The site on CcmA, a cell shape determination protein from Rhodoferax, poses a problem of mixed chemistry. A strand offers backbone hydrogen bonds, but its side chains range from greasy to acidic, and a partner must accommodate both kinds while staying in register.

The target sequence, possibly a single domain: MEITDCDTLFVEGLVEATMDARLMEIAEPGAFKGSAEVDLAEIRGQFDGDLTVREKLVIYSTGCVSGKIRYGKLVIEEGGQLGGDIQFGALHSAKSASADKRMLVAAG

The starting 75-residue minibinder: DKYSPEDAKKAIREVAKENGLDLLIMVKNGNMYLFLFKDGPLLIVVMKDGEVSLENDTPEAKKLFKEFIKKLEEQ

Binder residues 24 to 28, in its first strand, pair with the target backbone between D7 and G13. All structures here are computed, and every effect on binding comes from a calculated interface score rather than a measurement. Each mutant is made from, and compared with, the current lead.

Q: Binder I25, in the first strand, touches target L9 and V15. In the second strand, M32 and L34 touch target M103, and L34 also meets V105. What follows from I25→W, M32→F and L34→I together?

A: The mutant is inferior by the score. W25 adds target M1 and V105, but F32 has no steady contact, I34 keeps only M103, and binder L36 loses target M1. The larger rings may disturb neighboring packing, though no mutation can be blamed individually.

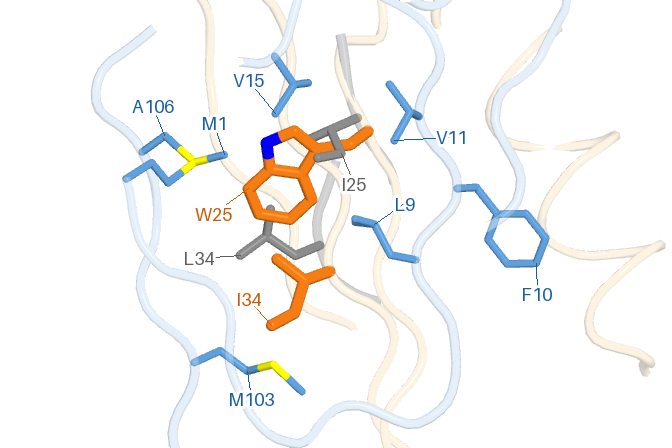
I25→W and L34→I are shown with old side chains gray, new ones orange, and target residues including M1, L9, V15 and M103 blue. The close-ups each come from a single predicted structure, whose polar contacts are dashed; the discussion ignores those that don't recur across predictions.

Q: Binder M26, midway along the first strand, meets target F10 through both packing and backbone hydrogen bonding. What does M26→P do?

A: It is predicted to impair binding severely, and no reliable pose emerges. Proline lacks an amide hydrogen and restricts the backbone, so it probably breaks the strand pairing.

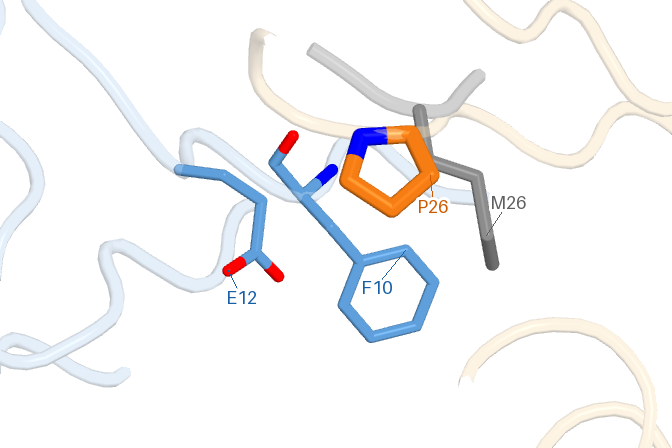
M26→P is laid onto the earlier design's pose beside target F10 and E12.

Q: How does I25→S fare, given that the isoleucine rests against target L9 and V15?

A: Predicted affinity is lower. Serine only grazes these residues, although binder V27 gains target I3. A small polar group likely leaves this hydrophobic patch underfilled.

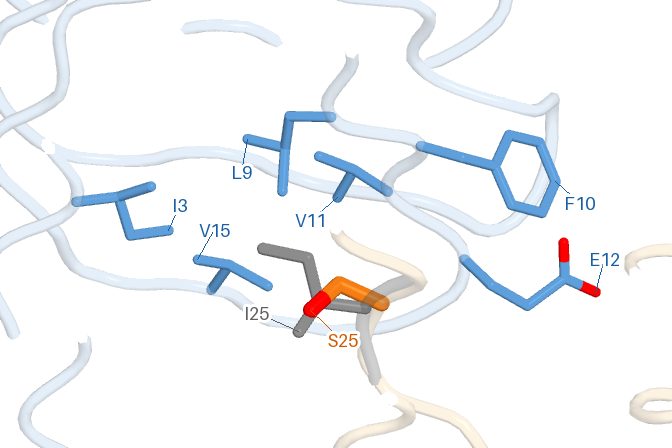
I25→S appears with target I3, L9, V11 and V15.

Q: What if I25→M replaces the same side chain beside target L9 and V15?

A: This mutant is predicted to bind more tightly and becomes the current lead. Methionine keeps both contacts and adds target M1 and I3, suggesting that a flexible nonpolar chain follows the patch well. Elsewhere, binder R13 packs against target E12, V27 reaches target I3, and N29 hydrogen-bonds to the backbone of target D5.

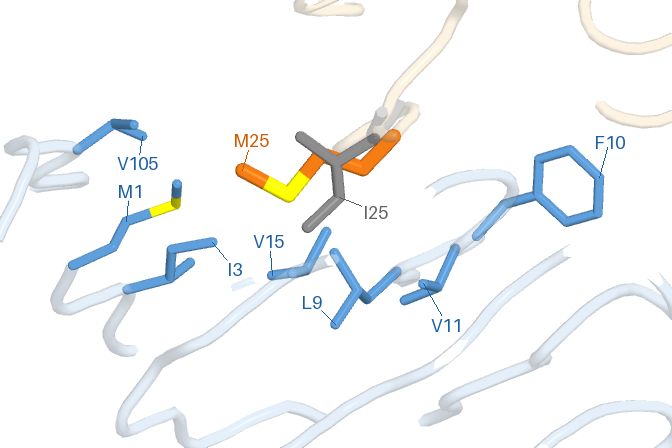
I25→M is shown among target M1, I3, L9 and V15.

Q: Binder Y33, in the second strand, has no consistent target contact. What is the effect of Y33→W?

A: The mutation is expected to help, and it joins M25 in the current lead. W33 lies against target F10, plausibly because its larger ring spans a gap that tyrosine cannot. Binder M26 also gains target E12, while the contacts just acquired by R13, V27 and N29 disappear.

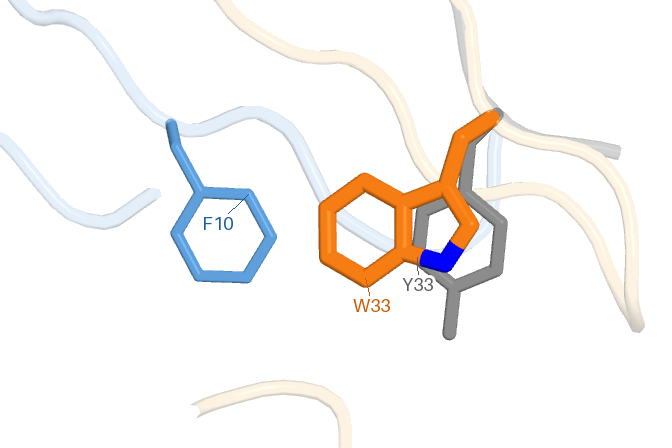
Y33→W appears beside target F10.

Q: Binder M26 now touches target E12 as well as F10. How does M26→R compare?

A: The mutant is predicted to bind more weakly. Arginine retains those contacts and forms a salt bridge with E12, but binder K9 loses its packing against target F10 and its salt bridge with target E25. The new charge may displace K9, costing more than it supplies.

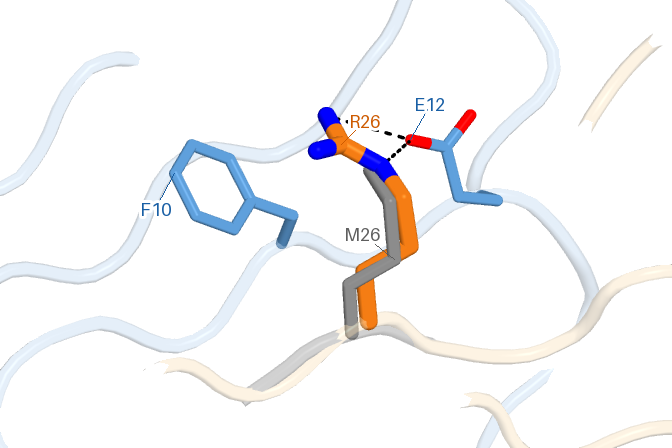
M26→R is shown with target F10 and E12.

Q: What about M26→F, at the same position against target F10 and E12?

A: Predicted affinity is much lower. The backbone bonding and both packing partners remain, and binder N29 gains target C6, so the contacts do not explain the drop.

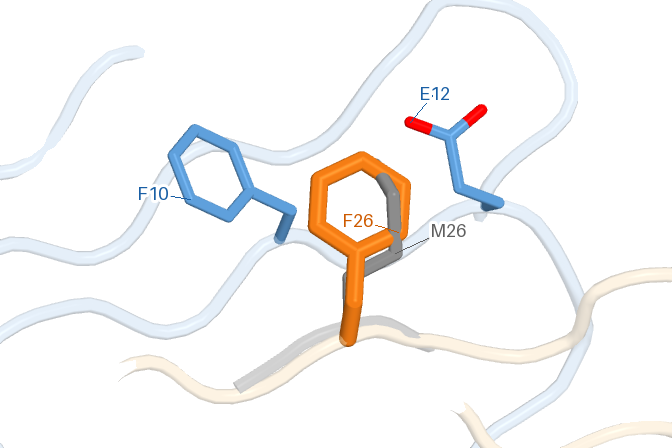
M26→F appears next to target F10 and E12.

Q: Binder loop residue L23 touches target E12 and bonds to the G13 backbone, K28 pairs with target D7 and T8, and second-strand L36 grazes target A107. What comes of L23→P, K28→R and L36→F?

A: Together they are expected to hurt. R28 preserves the pairing and F36 gains target M1 and V105, while P23 keeps E12 but loses the G13 bond. Proline may be responsible, but its effect is not isolated.

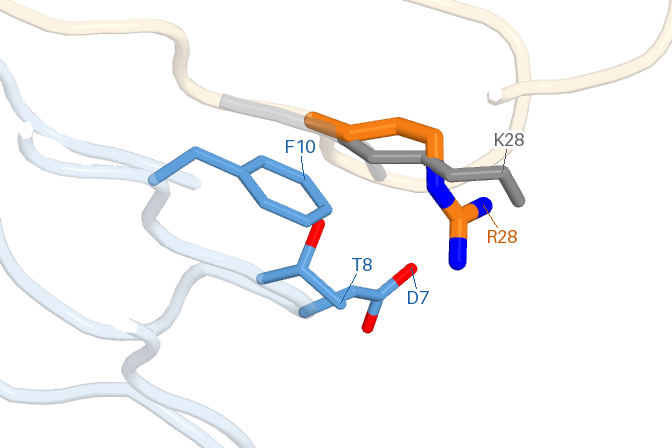
K28→R is shown with target D7, T8 and F10.

Q: What does L23→N alone do, where leucine contacts target E12 and G13?

A: It is far inferior by the score. Asparagine only brushes target G13 and L14, and binder K9 loses its salt bridge with target E25. Leucine's nonpolar bulk may help seat this loop.

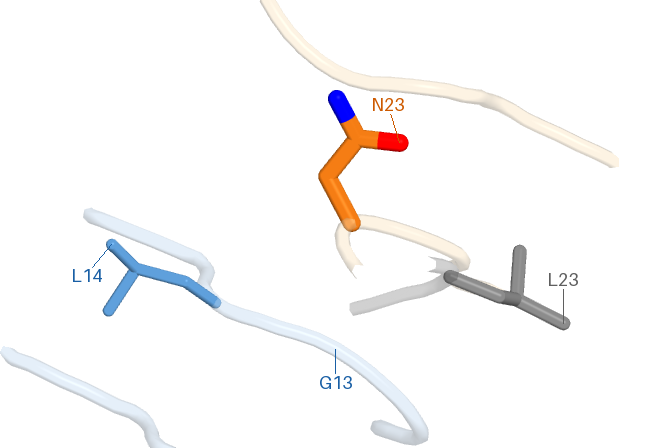
L23→N appears near target G13 and L14, with the old binder laid onto the new pose.

Q: How does L23→M affect that meeting with target E12 and G13?

A: It is predicted to impair binding. Methionine still rests on E12, and binder M32 gains target M103, but the G13 bond is absent. Shape seems to matter here alongside hydrophobicity.

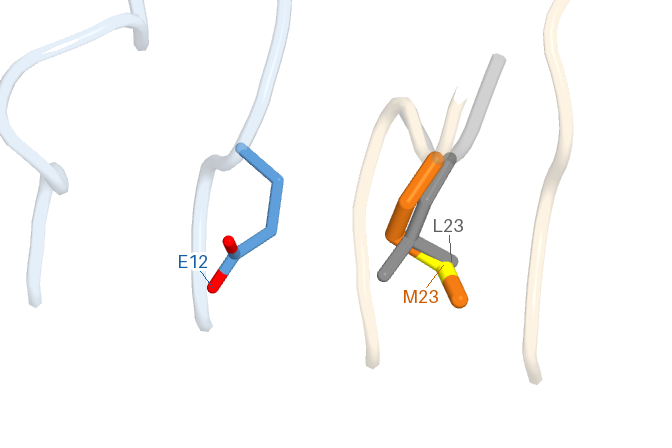
L23→M is shown beside target E12.

Q: L23→G removes the side chain from the residue contacting target E12 and G13. What happens?

A: Predicted affinity is far lower, and the binder cannot be placed with confidence. Glycine probably both removes packing and loosens the entry to the pairing strand.

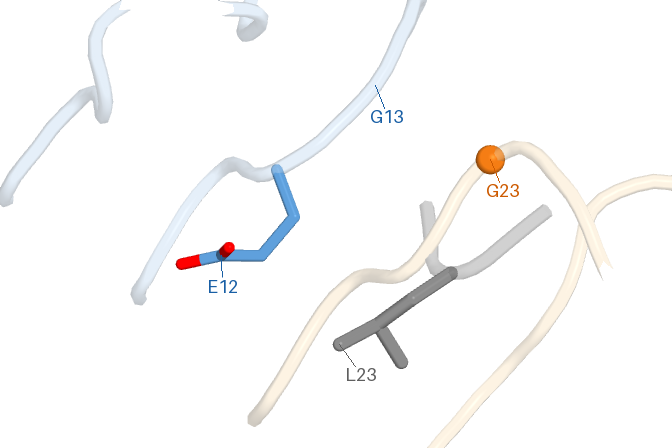
L23→G is overlaid on the earlier design's pose near target E12 and G13.

Q: L23→D puts a carboxylate where leucine meets target E12 and G13. What is the result?

A: The mutant is predicted to bind much more weakly. D23 instead touches target G13 and L14, hydrogen-bonding to the L14 backbone. Binder K9 loses its bridge to target E25, and L24 its packing against G13. Repulsion from E12 may contribute, though neutral asparagine also fares very poorly.

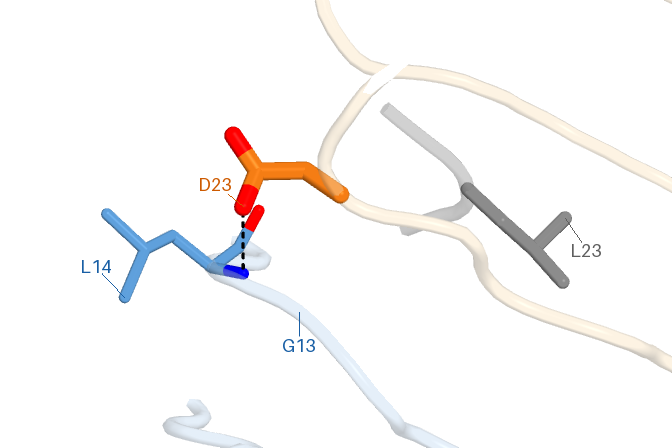
L23→D appears with target G13 and L14, with the old binder superimposed on the new pose.

Q: Binder L24 pairs with target E12 and G13 and packs against G13, K28 pairs with target D7 and T8, and loop residue D39 has no steady partner. How do L24→E, K28→N and D39→S fare?

A: They are expected to hurt greatly. E24 and N28 keep their backbone bonds, and S39 remains unengaged. However, the G13 packing goes, as does binder G30's bond to target D7, while N29 gains target D5 and C6. Added negative charge near an acidic strand is a possible cause, but the mutations cannot be separated.

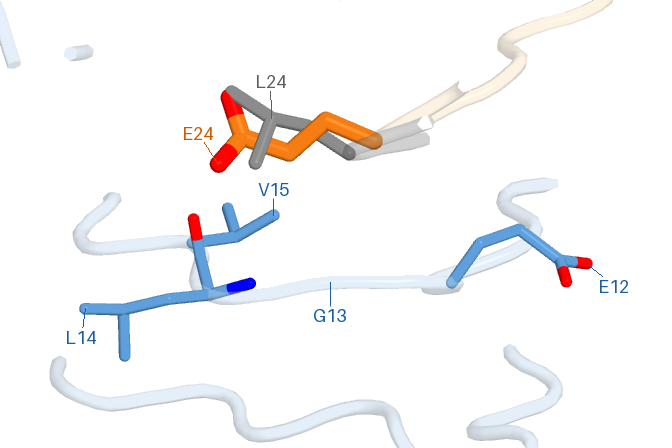
L24→E is shown with target E12, G13, L14 and V15.

Q: Binder M26 touches target F10 and E12, N29 at the first strand's end skims target D5 through D7, and L36 grazes target A107. What do M26→I, N29→K and L36→F do?

A: Predicted affinity is about the same, so the current lead stays. I26 keeps its F10 contacts but loses E12, and K29 and F36 make only glancing contacts. Binder M25 gains target M19 and V27 gains target I3, so gains and losses may cancel.

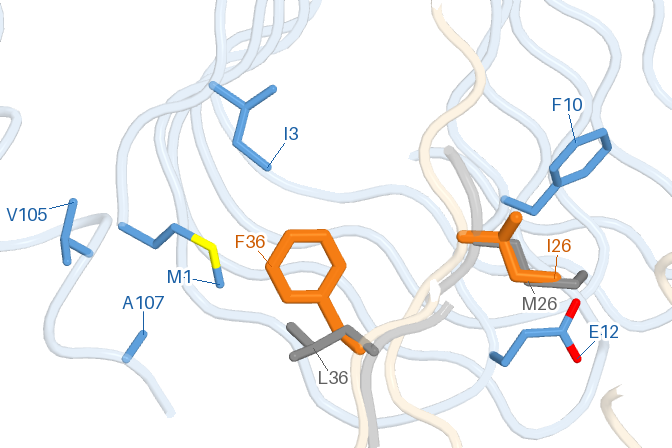
M26→I and L36→F appear with target M1, I3, F10 and E12.

Q: Binder P5, in the first helix, and D39 lack steady contacts, while L36 grazes target A107. What follows from P5→E, L36→N and D39→N?

A: The mutant is superior by the score, and all three mutations enter the current lead. E5 now lies against target F10, whereas neither asparagine steadily touches the target. Extra coverage of F10 is a plausible reason, but the credit belongs to the set.

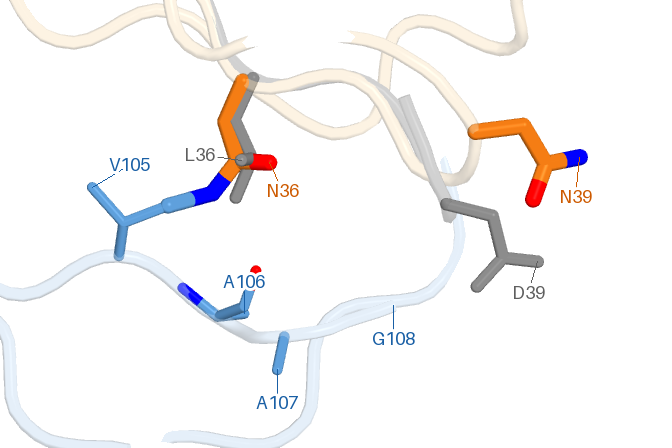
L36→N and D39→N are shown with target V105 through G108.

Q: Binder V27, in the first strand, touches target C6, N29 skims target D5 through D7, and second-helix E73 has no stable contact. How do V27→P, N29→K and E73→R compare?

A: The mutant is roughly level by the score and is not carried forward. P27 touches target C6 and L9, K29 meets target D5, and R73 stays unengaged. Binder L23 bonds to target G13, a link absent from the current lead, and K28 reaches target F10. Proline is perhaps tolerated because position 27, unlike 26, makes no backbone bond to the target.

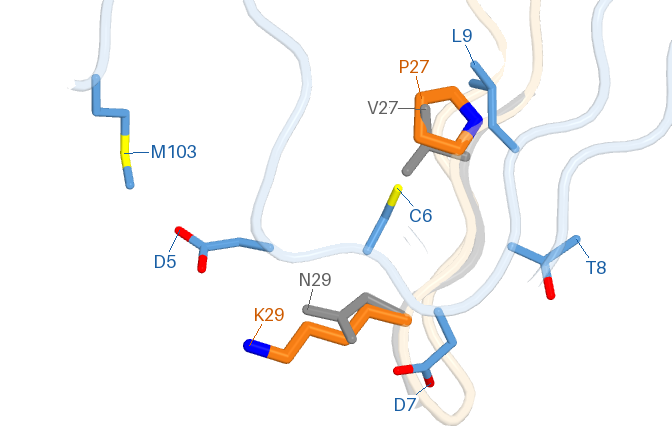
V27→P and N29→K appear with target D5, C6 and L9.

The best design carries P5→E, I25→M, Y33→W, L36→N and D39→N. It is predicted to bind far more tightly than the start, with a confidently modelled interface.

Its sequence: DKYSEEDAKKAIREVAKENGLDLLMMVKNGNMWLFNFKNGPLLIVVMKDGEVSLENDTPEAKKLFKEFIKKLEEQ

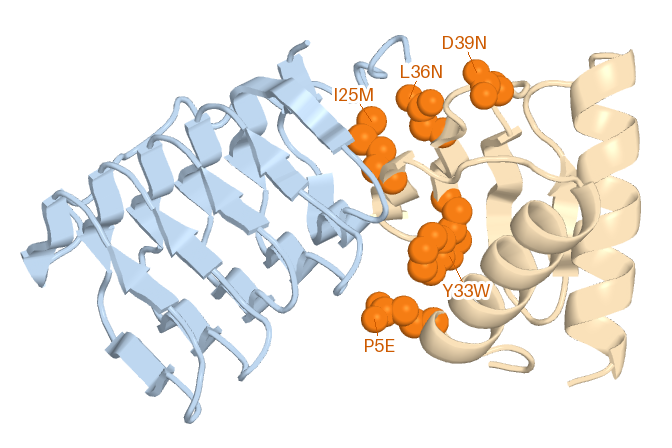
The whole final complex shows the target in pale blue, the binder in pale orange, and side chains that differ from the start as orange spheres.

The predictions favor a binder strand whose positions 24, 26 and 28 pair with the target backbone from D7 to G13. They favor flexible, nonpolar methionine at 25 against target M1, I3, L9 and V15, and leucine at 23 against target E12, with leucine retained at 24. Target F10 is best covered by binder M26 and a large aromatic at 33, joined by E5 and K9. Binder K9 and R13 supply positive charges for target E25 and E12, respectively.

The predictions argue against serine at 25, against proline, phenylalanine or arginine at 26, and against replacing L23, especially with glycine or a short polar side chain.